# Shaping an antibody against a bacterial nuclease

A methionine, sharing a helix with a valine and an isoleucine, marks the site on our target, a bacterial putative pre-16S rRNA nuclease. The binder is an antibody Fv, numbered sequentially along each chain. Every structure and binding outcome here is computed rather than measured.

Target sequence: MRIMSLDYGDKRIGVAVSDEQGSIAGPLTVIQRESMKKDLQRINELVETYGVARLVVGLPLNMDGSRGETAAKVEKFVNRLKGRVKVPVVYWDERLTSKIAANTLREANARKTRETGTLDKMAAVIILQSYLDQHD

Starting design: VH: QVQLVQSGAEVKKPGSSVKVSCKASGYSVYFLFLEWVRQAPGQGLEWMGIIIAMFDFTDYNQRFKGRVTITADESTSTAYMELSSLRSEDTAVYYCARMFLTKAGSLDLWGQGTLVTVSS VL: DIVMTQTPLSLSVTPGQPASISCRSSQSLLYGGYINVLHWYLQKPGQSPQLLIYEASNRASGVPDRFSGSGSGTDFTLKISRVEAEDVGVYYCMQIIGVPTTFGQGTKLEIK

Structure prediction before any mutation:
Amino acid sequence: MRIMSLDYGDKRIGVAVSDEQGSIAGPLTVIQRESMKKDLQRINELVETYGVARLVVGLPLNMDGSRGETAAKVEKFVNRLKGRVKVPVVYWDERLTSKIAANTLREANARKTRETGTLDKMAAVIILQSYLDQHD
Amino acid sequence: QVQLVQSGAEVKKPGSSVKVSCKASGYSVYFLFLEWVRQAPGQGLEWMGIIIAMFDFTDYNQRFKGRVTITADESTSTAYMELSSLRSEDTAVYYCARMFLTKAGSLDLWGQGTLVTVSS
Amino acid sequence: DIVMTQTPLSLSVTPGQPASISCRSSQSLLYGGYINVLHWYLQKPGQSPQLLIYEASNRASGVPDRFSGSGSGTDFTLKISRVEAEDVGVYYCMQIIGVPTTFGQGTKLEIK
């Protein structure tokens, strides 16, 4: 069964998808955000095109477990996404994801700030692979 | 199961280059966060760099000042580390290792190592 | 670069006795306020390094429970409750929170 992950951002949403066995996460695409309606439509199209059985959305909680502004935006987006897609949508608590991989890539990004979409896809892959490893 | 199998030992002259291979089985090298680490005889471990082929991403220890190049070939599931302008102090065992994301980037799987000897 | 300092650099232990290895980093390895990004490796003679402890205190798969890790921030300890002959080798701590990734100098453990 294929699983898809989303790395929600204000301007872009990173998308990753698993293999059919749900073992390996790979990058898929980056959605350039336009409007809530168009963004949700694109996600539903990807879900249908790739035969996705579950969506995993990264939830960037503060390290103490509290919800910050970014987490609130993600929750609002996911509440509307659940009304649009016909597959389960679950959160992945990003505190459980390997932050060192994200930090390493963030430092490298300081030298590559104009590269399109790479960091967004990387974040989505890290979220998805972390989810798959915990649920194997 | 994932395995990393490296190319055999090499003897090189100063000023030349060496290209060490690391073949991944069980997973394609394309999906691995793959690091290179070396160890001079009787010495500790020194990080050389990382490749994440699925993102066309590489990063290097600046100590090597552009002498190191890490690449991957998805079709053969093989990564390569090339070290140029070899010096005698580059004599070392060279390892590839997989970075395990869910264990905070620990190196949980290592190749068997490749001895590179630089001598006149 | 983050400097990793191990003590002692060499350790000679009678079988069955405990051993303790210290690793100190030049800056905190506590990521996000709760994850210590410090890993321990053992390199047995003639072998590649192998992961012993990840995130300061978690044993890797197949590692005997006589190995334990502790510490936080900048000060970390690897302990072996009862040293066995198979524990001979060089122990390294490693951080990857900064670039470049760096290792301690190694602690050689020998049997008396």

Each trial is compared with the baseline, the best design so far.

## Tyrosine in place of heavy-chain Leu101

What does a ring do here in CDR-H3? Predicted binding is essentially unchanged, so leucine stays. Tyrosine keeps the target's Ile126 and adds Gln129, but a backbone hydrogen bond to the target's Ser98 disappears. Gain and loss may cancel.

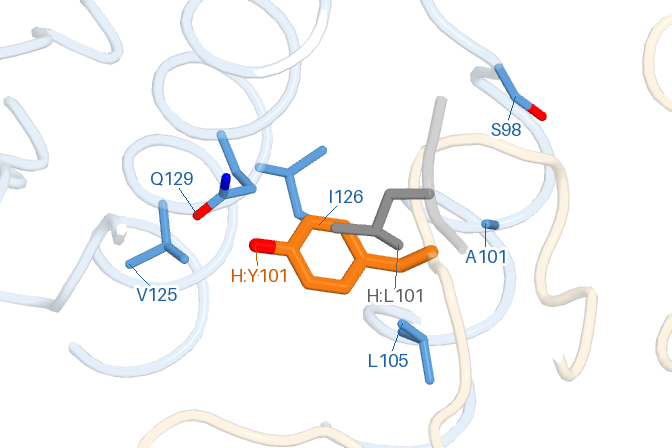
Tyrosine (orange) in place of heavy-chain Leu101 (gray), with target residues Ser98, Ile126 and Gln129 (blue). In every panel, a dashed line is a polar contact in that particular model; the text follows the consensus of the predictions, so the two can differ.

## Serine in place of heavy-chain Thr102

Does removing a methyl group next door matter? The change is predicted to stabilize the complex and joins the baseline. Threonine touches the target's Ser130 and hydrogen-bonds to Asp133, whereas serine keeps only Ser130. The contacts do not explain the gain.

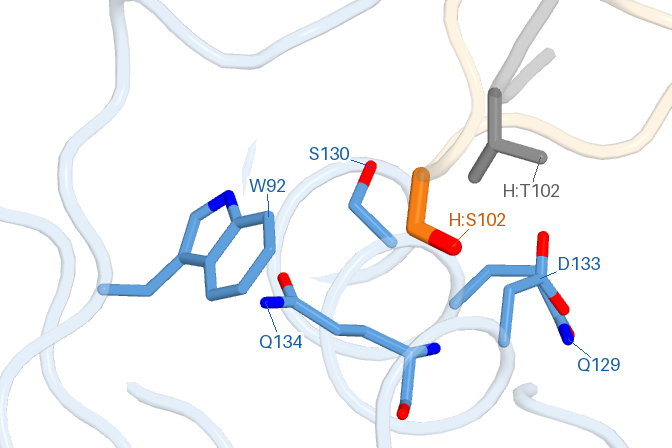
Serine in place of heavy-chain Thr102, with the target's Ser130 and Asp133.

## Proline in place of heavy-chain Phe55, lysine in place of heavy-chain Phe100, histidine in place of light-chain Gly32

How do changes across three loops fare? They are expected to reduce affinity greatly. In the baseline, Phe55 lies against the target's Lys121, Met122 and Val125, Phe100 meets its Asp133, and Gly32 grazes its Met63. The variant cannot be placed reliably, and no single change can be blamed.

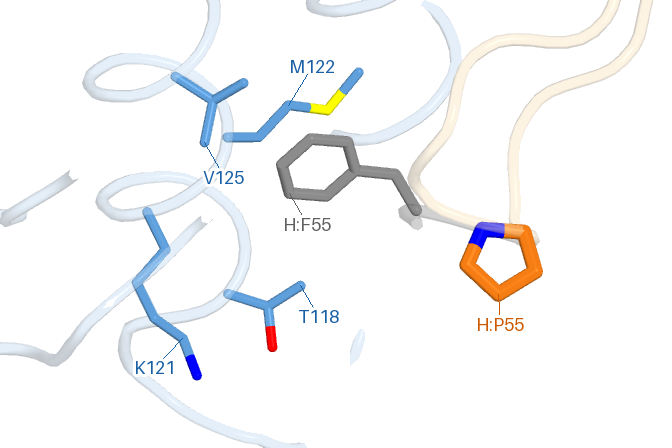
Proline in place of heavy-chain Phe55, laid onto the baseline pose beside the target's Met122 and Val125.

## Tryptophan in place of heavy-chain Phe55, asparagine in place of heavy-chain Ala104, lysine in place of light-chain Tyr34

What about a larger ring with two polar changes? Predicted binding is sharply reduced, with no dependable pose. Besides Phe55's helix contacts, the changes involve Ala104's faint touch on the target's Ser98 and Tyr34's hydrogen bonds to the target backbone at Met63 and Asp64. Their effects cannot be separated.

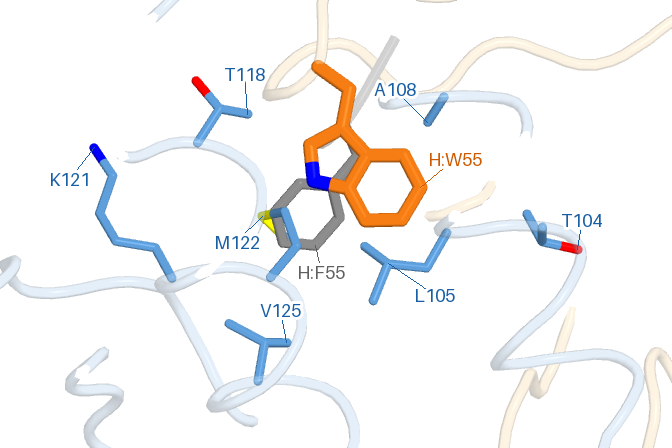
Tryptophan in place of heavy-chain Phe55, with the target's Lys121, Met122 and Val125.

## Leucine in place of light-chain Ile97

Does branching matter at this CDR-L3 position? The change is predicted to be harmless but offers no gain, so isoleucine stays. Both isomers rest against the target's Lys99, apparently offering it similar hydrocarbon surfaces.

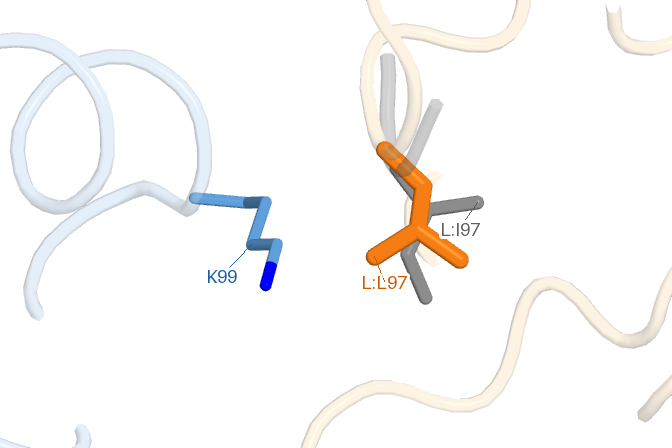
Leucine in place of light-chain Ile97, with the target's Lys99.

## Isoleucine in place of light-chain Gly32

What happens when CDR-L1 gains a side chain? It is predicted to destabilize the complex. Isoleucine reaches the target's Met63 and Arg95, where glycine only grazes Met63, but light-chain Tyr34 loses its packing against the target's Met63 and Asp64. The added bulk may displace this neighbor.

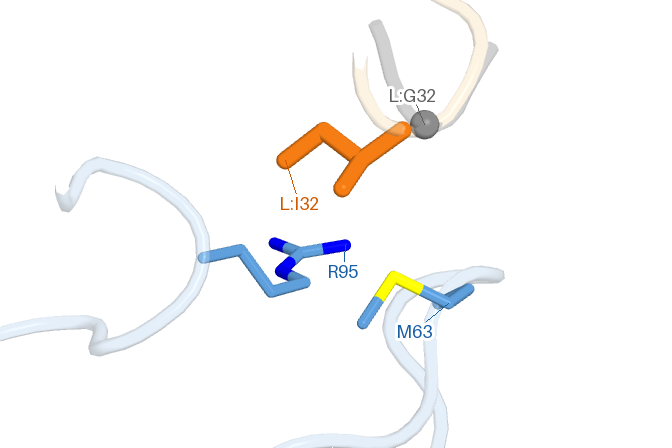
Isoleucine in place of light-chain Gly32, with the target's Met63 and Arg95.

## Alanine in place of heavy-chain Phe55

What if only this CDR-H2 ring is removed? The variant is expected to be a far weaker binder, and its position is uncertain. A methyl group probably cannot cover the nonpolar surface formed by the target's Met122, Val125 and the stem of Lys121.

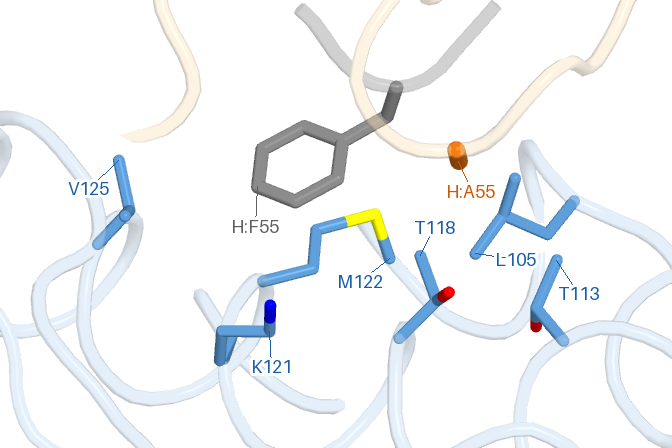
Alanine in place of heavy-chain Phe55, with the target's Lys121, Met122 and Val125.

## Glycine in place of light-chain Ile96

How does CDR-L3 respond to losing a side chain? Predicted binding is reduced. Isoleucine sits against the target's Lys99 and Ile100, which glycine scarcely reaches. New polar contacts elsewhere, including a salt bridge from heavy-chain Asp59 to the target's Arg111, apparently cannot repay the lost packing.

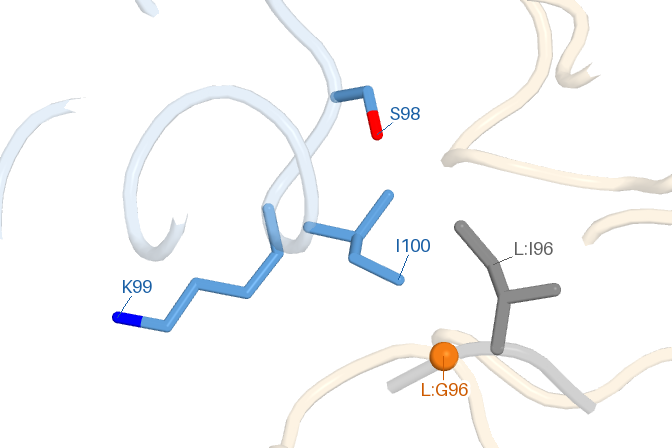
Glycine in place of light-chain Ile96, with the target's Lys99 and Ile100.

## Valine in place of heavy-chain Phe31, arginine in place of heavy-chain Glu35, glutamate in place of heavy-chain Ser102

What follows from removing a ring and altering charges? The combination is predicted to be very harmful, and no reliable pose emerges. In the baseline, Phe31 covers the target's Ile24 and Gly26, Ser102 meets its Ser130, and Glu35 has no lasting target contact. Glutamate might repel the target's nearby Asp133, though this trial cannot isolate that.

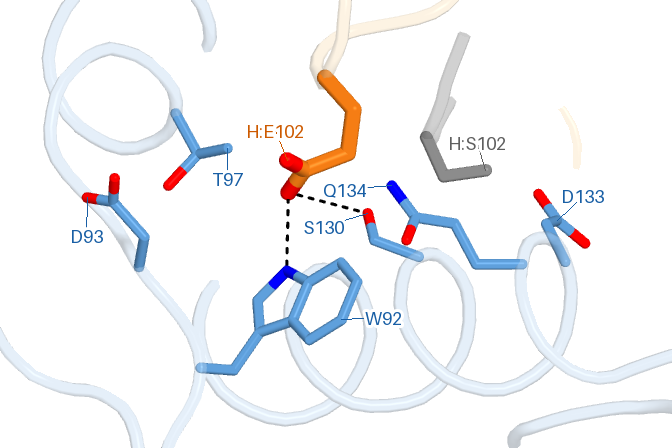
Glutamate in place of heavy-chain Ser102, with the target's Ser130 and Asp133.

## Alanine in place of heavy-chain Met99

Does length matter at this CDR-H3 position? Shortening it is expected to reduce affinity. Methionine reaches the target's Ile100, while alanine makes no steady contact, suggesting that useful hydrophobic packing is lost.

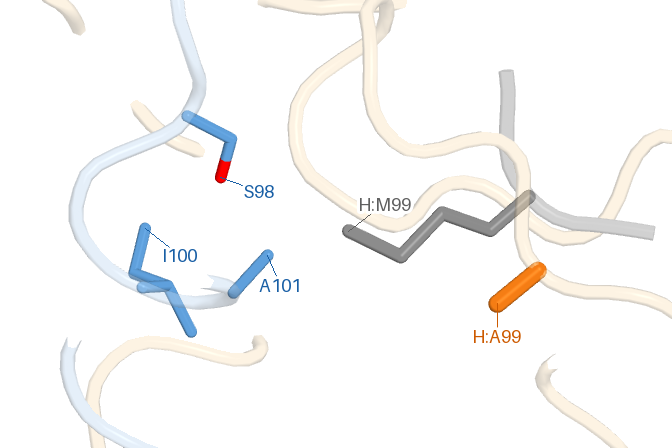
Alanine in place of heavy-chain Met99, with the target's Ile100.

## Leucine in place of heavy-chain Tyr27

Can an aliphatic side chain replace this CDR-H1 ring? The change is predicted to be harmful. Both residues touch the target's Ile24, but heavy-chain Leu101 loses the target's Gln129. The flat ring may seat the loops better.

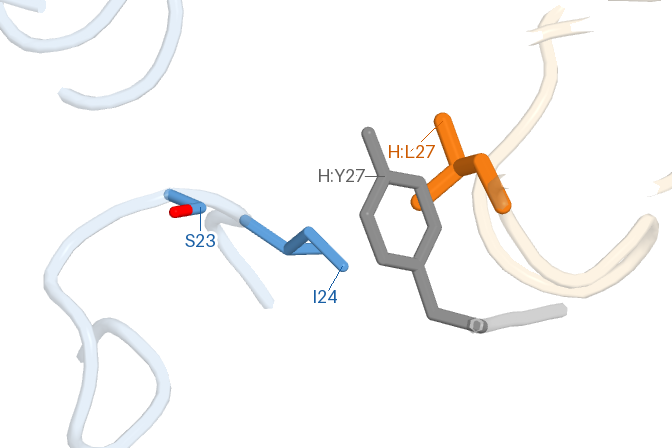
Leucine in place of heavy-chain Tyr27, with the target's Ser23 and Ile24.

## Isoleucine in place of heavy-chain Phe57

Can an aliphatic side chain replace this CDR-H2 ring? Predicted binding is improved, and the change is carried forward. Phenylalanine meets the target's polar Thr104, Glu107 and Arg111; isoleucine instead meets Leu105, plausibly a better hydrophobic match. Light-chain Tyr31 also gains a hydrogen bond to the target backbone at Lys99.

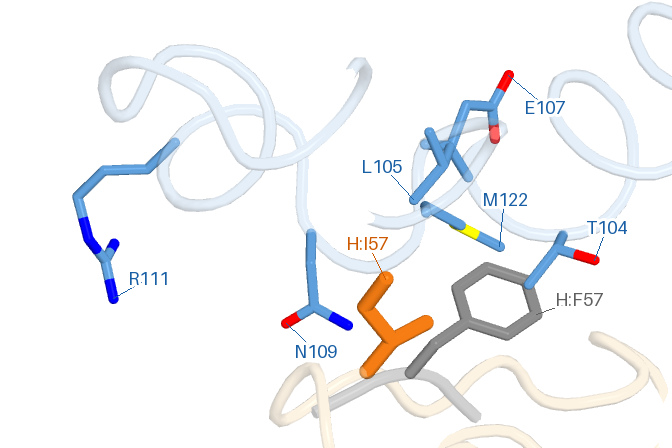
Isoleucine in place of heavy-chain Phe57, with the target's Thr104, Leu105, Glu107 and Arg111.

## Isoleucine in place of heavy-chain Thr58, serine in place of heavy-chain Phe100, phenylalanine in place of heavy-chain Leu101

What if CDR-H3's ring moves along while CDR-H2 loses a hydroxyl? Together the changes are expected to enhance affinity, and all enter the baseline. Position 58 loses a backbone hydrogen bond to the target's Asn109, and position 100 now only brushes its Asp133. Phe101 keeps the target's Ile126 but not Gln129. These sparser contacts do not explain the gain, and no change earns the credit alone.

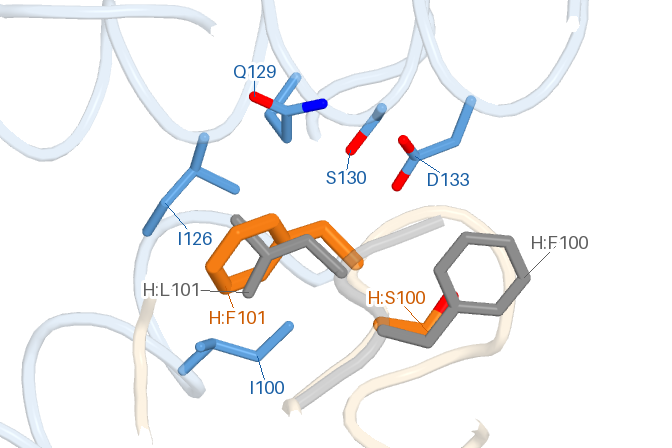
Phenylalanine and serine in place of heavy-chain Leu101 and Phe100, with the target's Ile126 and Asp133.

## Leucine in place of heavy-chain Phe101, threonine in place of heavy-chain Ser102, leucine in place of light-chain Ile97

How do these earlier residues fare together? The variant is expected to be a weaker binder. Leu101 adds the target's Gln129 to Ile126, Thr102 keeps its Ser130, and Leu97 gains its Lys99, so lost contacts are no explanation. The result fits the earlier preference for serine at 102 without isolating it.

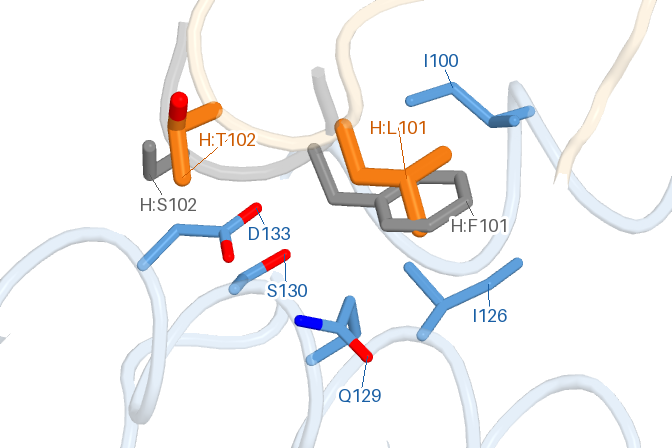
Leucine and threonine in place of heavy-chain Phe101 and Ser102, with the target's Ile126, Gln129 and Ser130.

## Isoleucine in place of heavy-chain Phe31

What does a branched side chain do here in CDR-H1? It is predicted to destabilize the complex severely. Isoleucine retains the target's Ile24 but loses Gly26. Glycine leaves its backbone exposed, and a flat ring probably covers that surface better.

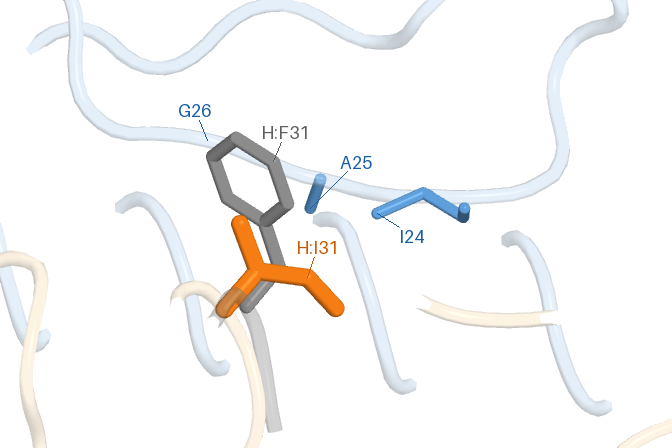
Isoleucine in place of heavy-chain Phe31, with the target's Ile24, Ala25 and Gly26.

## Leucine in place of heavy-chain Ile52

Does swapping isomers matter in CDR-H2? Predicted binding is reduced. Neither residue steadily touches the target, yet heavy-chain Phe31 loses the target's Gly26 and heavy-chain Phe33 loses its Met122. Isoleucine may hold these rings in position.

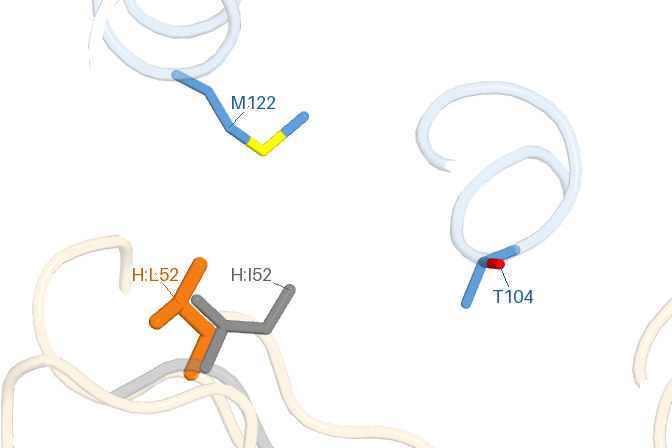
Leucine in place of heavy-chain Ile52, with the target's Thr104 and Met122.

## Lysine in place of light-chain Tyr34, glycine in place of light-chain Ile35 and Ile97

How does the light chain take a charge and two glycines? The set is predicted to be harmful. Tyr34's contacts with the target's Met63 and Asp64 vanish, as do Ile35's with its Met63 and Leu96. Gly97 gains only a faint touch on the target's Lys99 and Asn103. Uncovering the Met63 patch is a plausible cause.

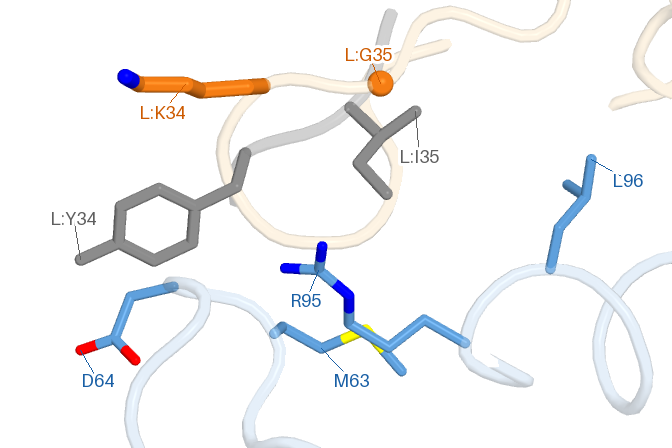
Glycine and lysine in place of light-chain Ile35 and Tyr34, with the target's Met63, Asp64 and Leu96.

## What this target wants

The best design carries heavy-chain Ile57, Ile58, Ser100, Phe101 and Ser102. Its interface is confidently modeled, and it is expected to be a far stronger binder than the start.

Final design: VH: QVQLVQSGAEVKKPGSSVKVSCKASGYSVYFLFLEWVRQAPGQGLEWMGIIIAMFDIIDYNQRFKGRVTITADESTSTAYMELSSLRSEDTAVYYCARMSFSKAGSLDLWGQGTLVTVSS VL: DIVMTQTPLSLSVTPGQPASISCRSSQSLLYGGYINVLHWYLQKPGQSPQLLIYEASNRASGVPDRFSGSGSGTDFTLKISRVEAEDVGVYYCMQIIGVPTTFGQGTKLEIK

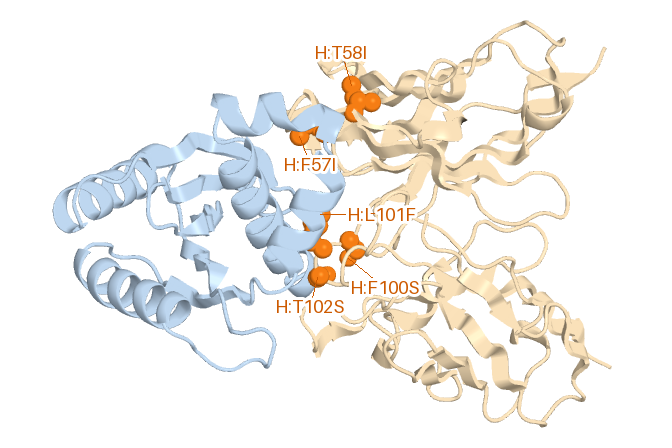
The final complex, with target pale blue, binder pale orange and changed side chains as orange spheres.

Above all, the predictions favor two heavy-chain rings: Phe55 against the target's Pro27, Lys121, Met122 and Val125, and Phe31 over its Ile24 and Gly26. Heavy-chain Tyr27, Phe33, Met54 and Phe101 extend this hydrophobic cover from the target's Ile24 to Ile126, while light-chain Tyr31, Tyr34 and Ile35 surround its Met63.

In support, they favor isoleucine at heavy-chain 52 and 57 and light-chain 96, methionine at heavy-chain 99, and a small serine at heavy-chain 102. They argue against removing the key rings, trimming these hydrophobic supports, adding bulk at light-chain Gly32, or judging a change by extra contacts alone.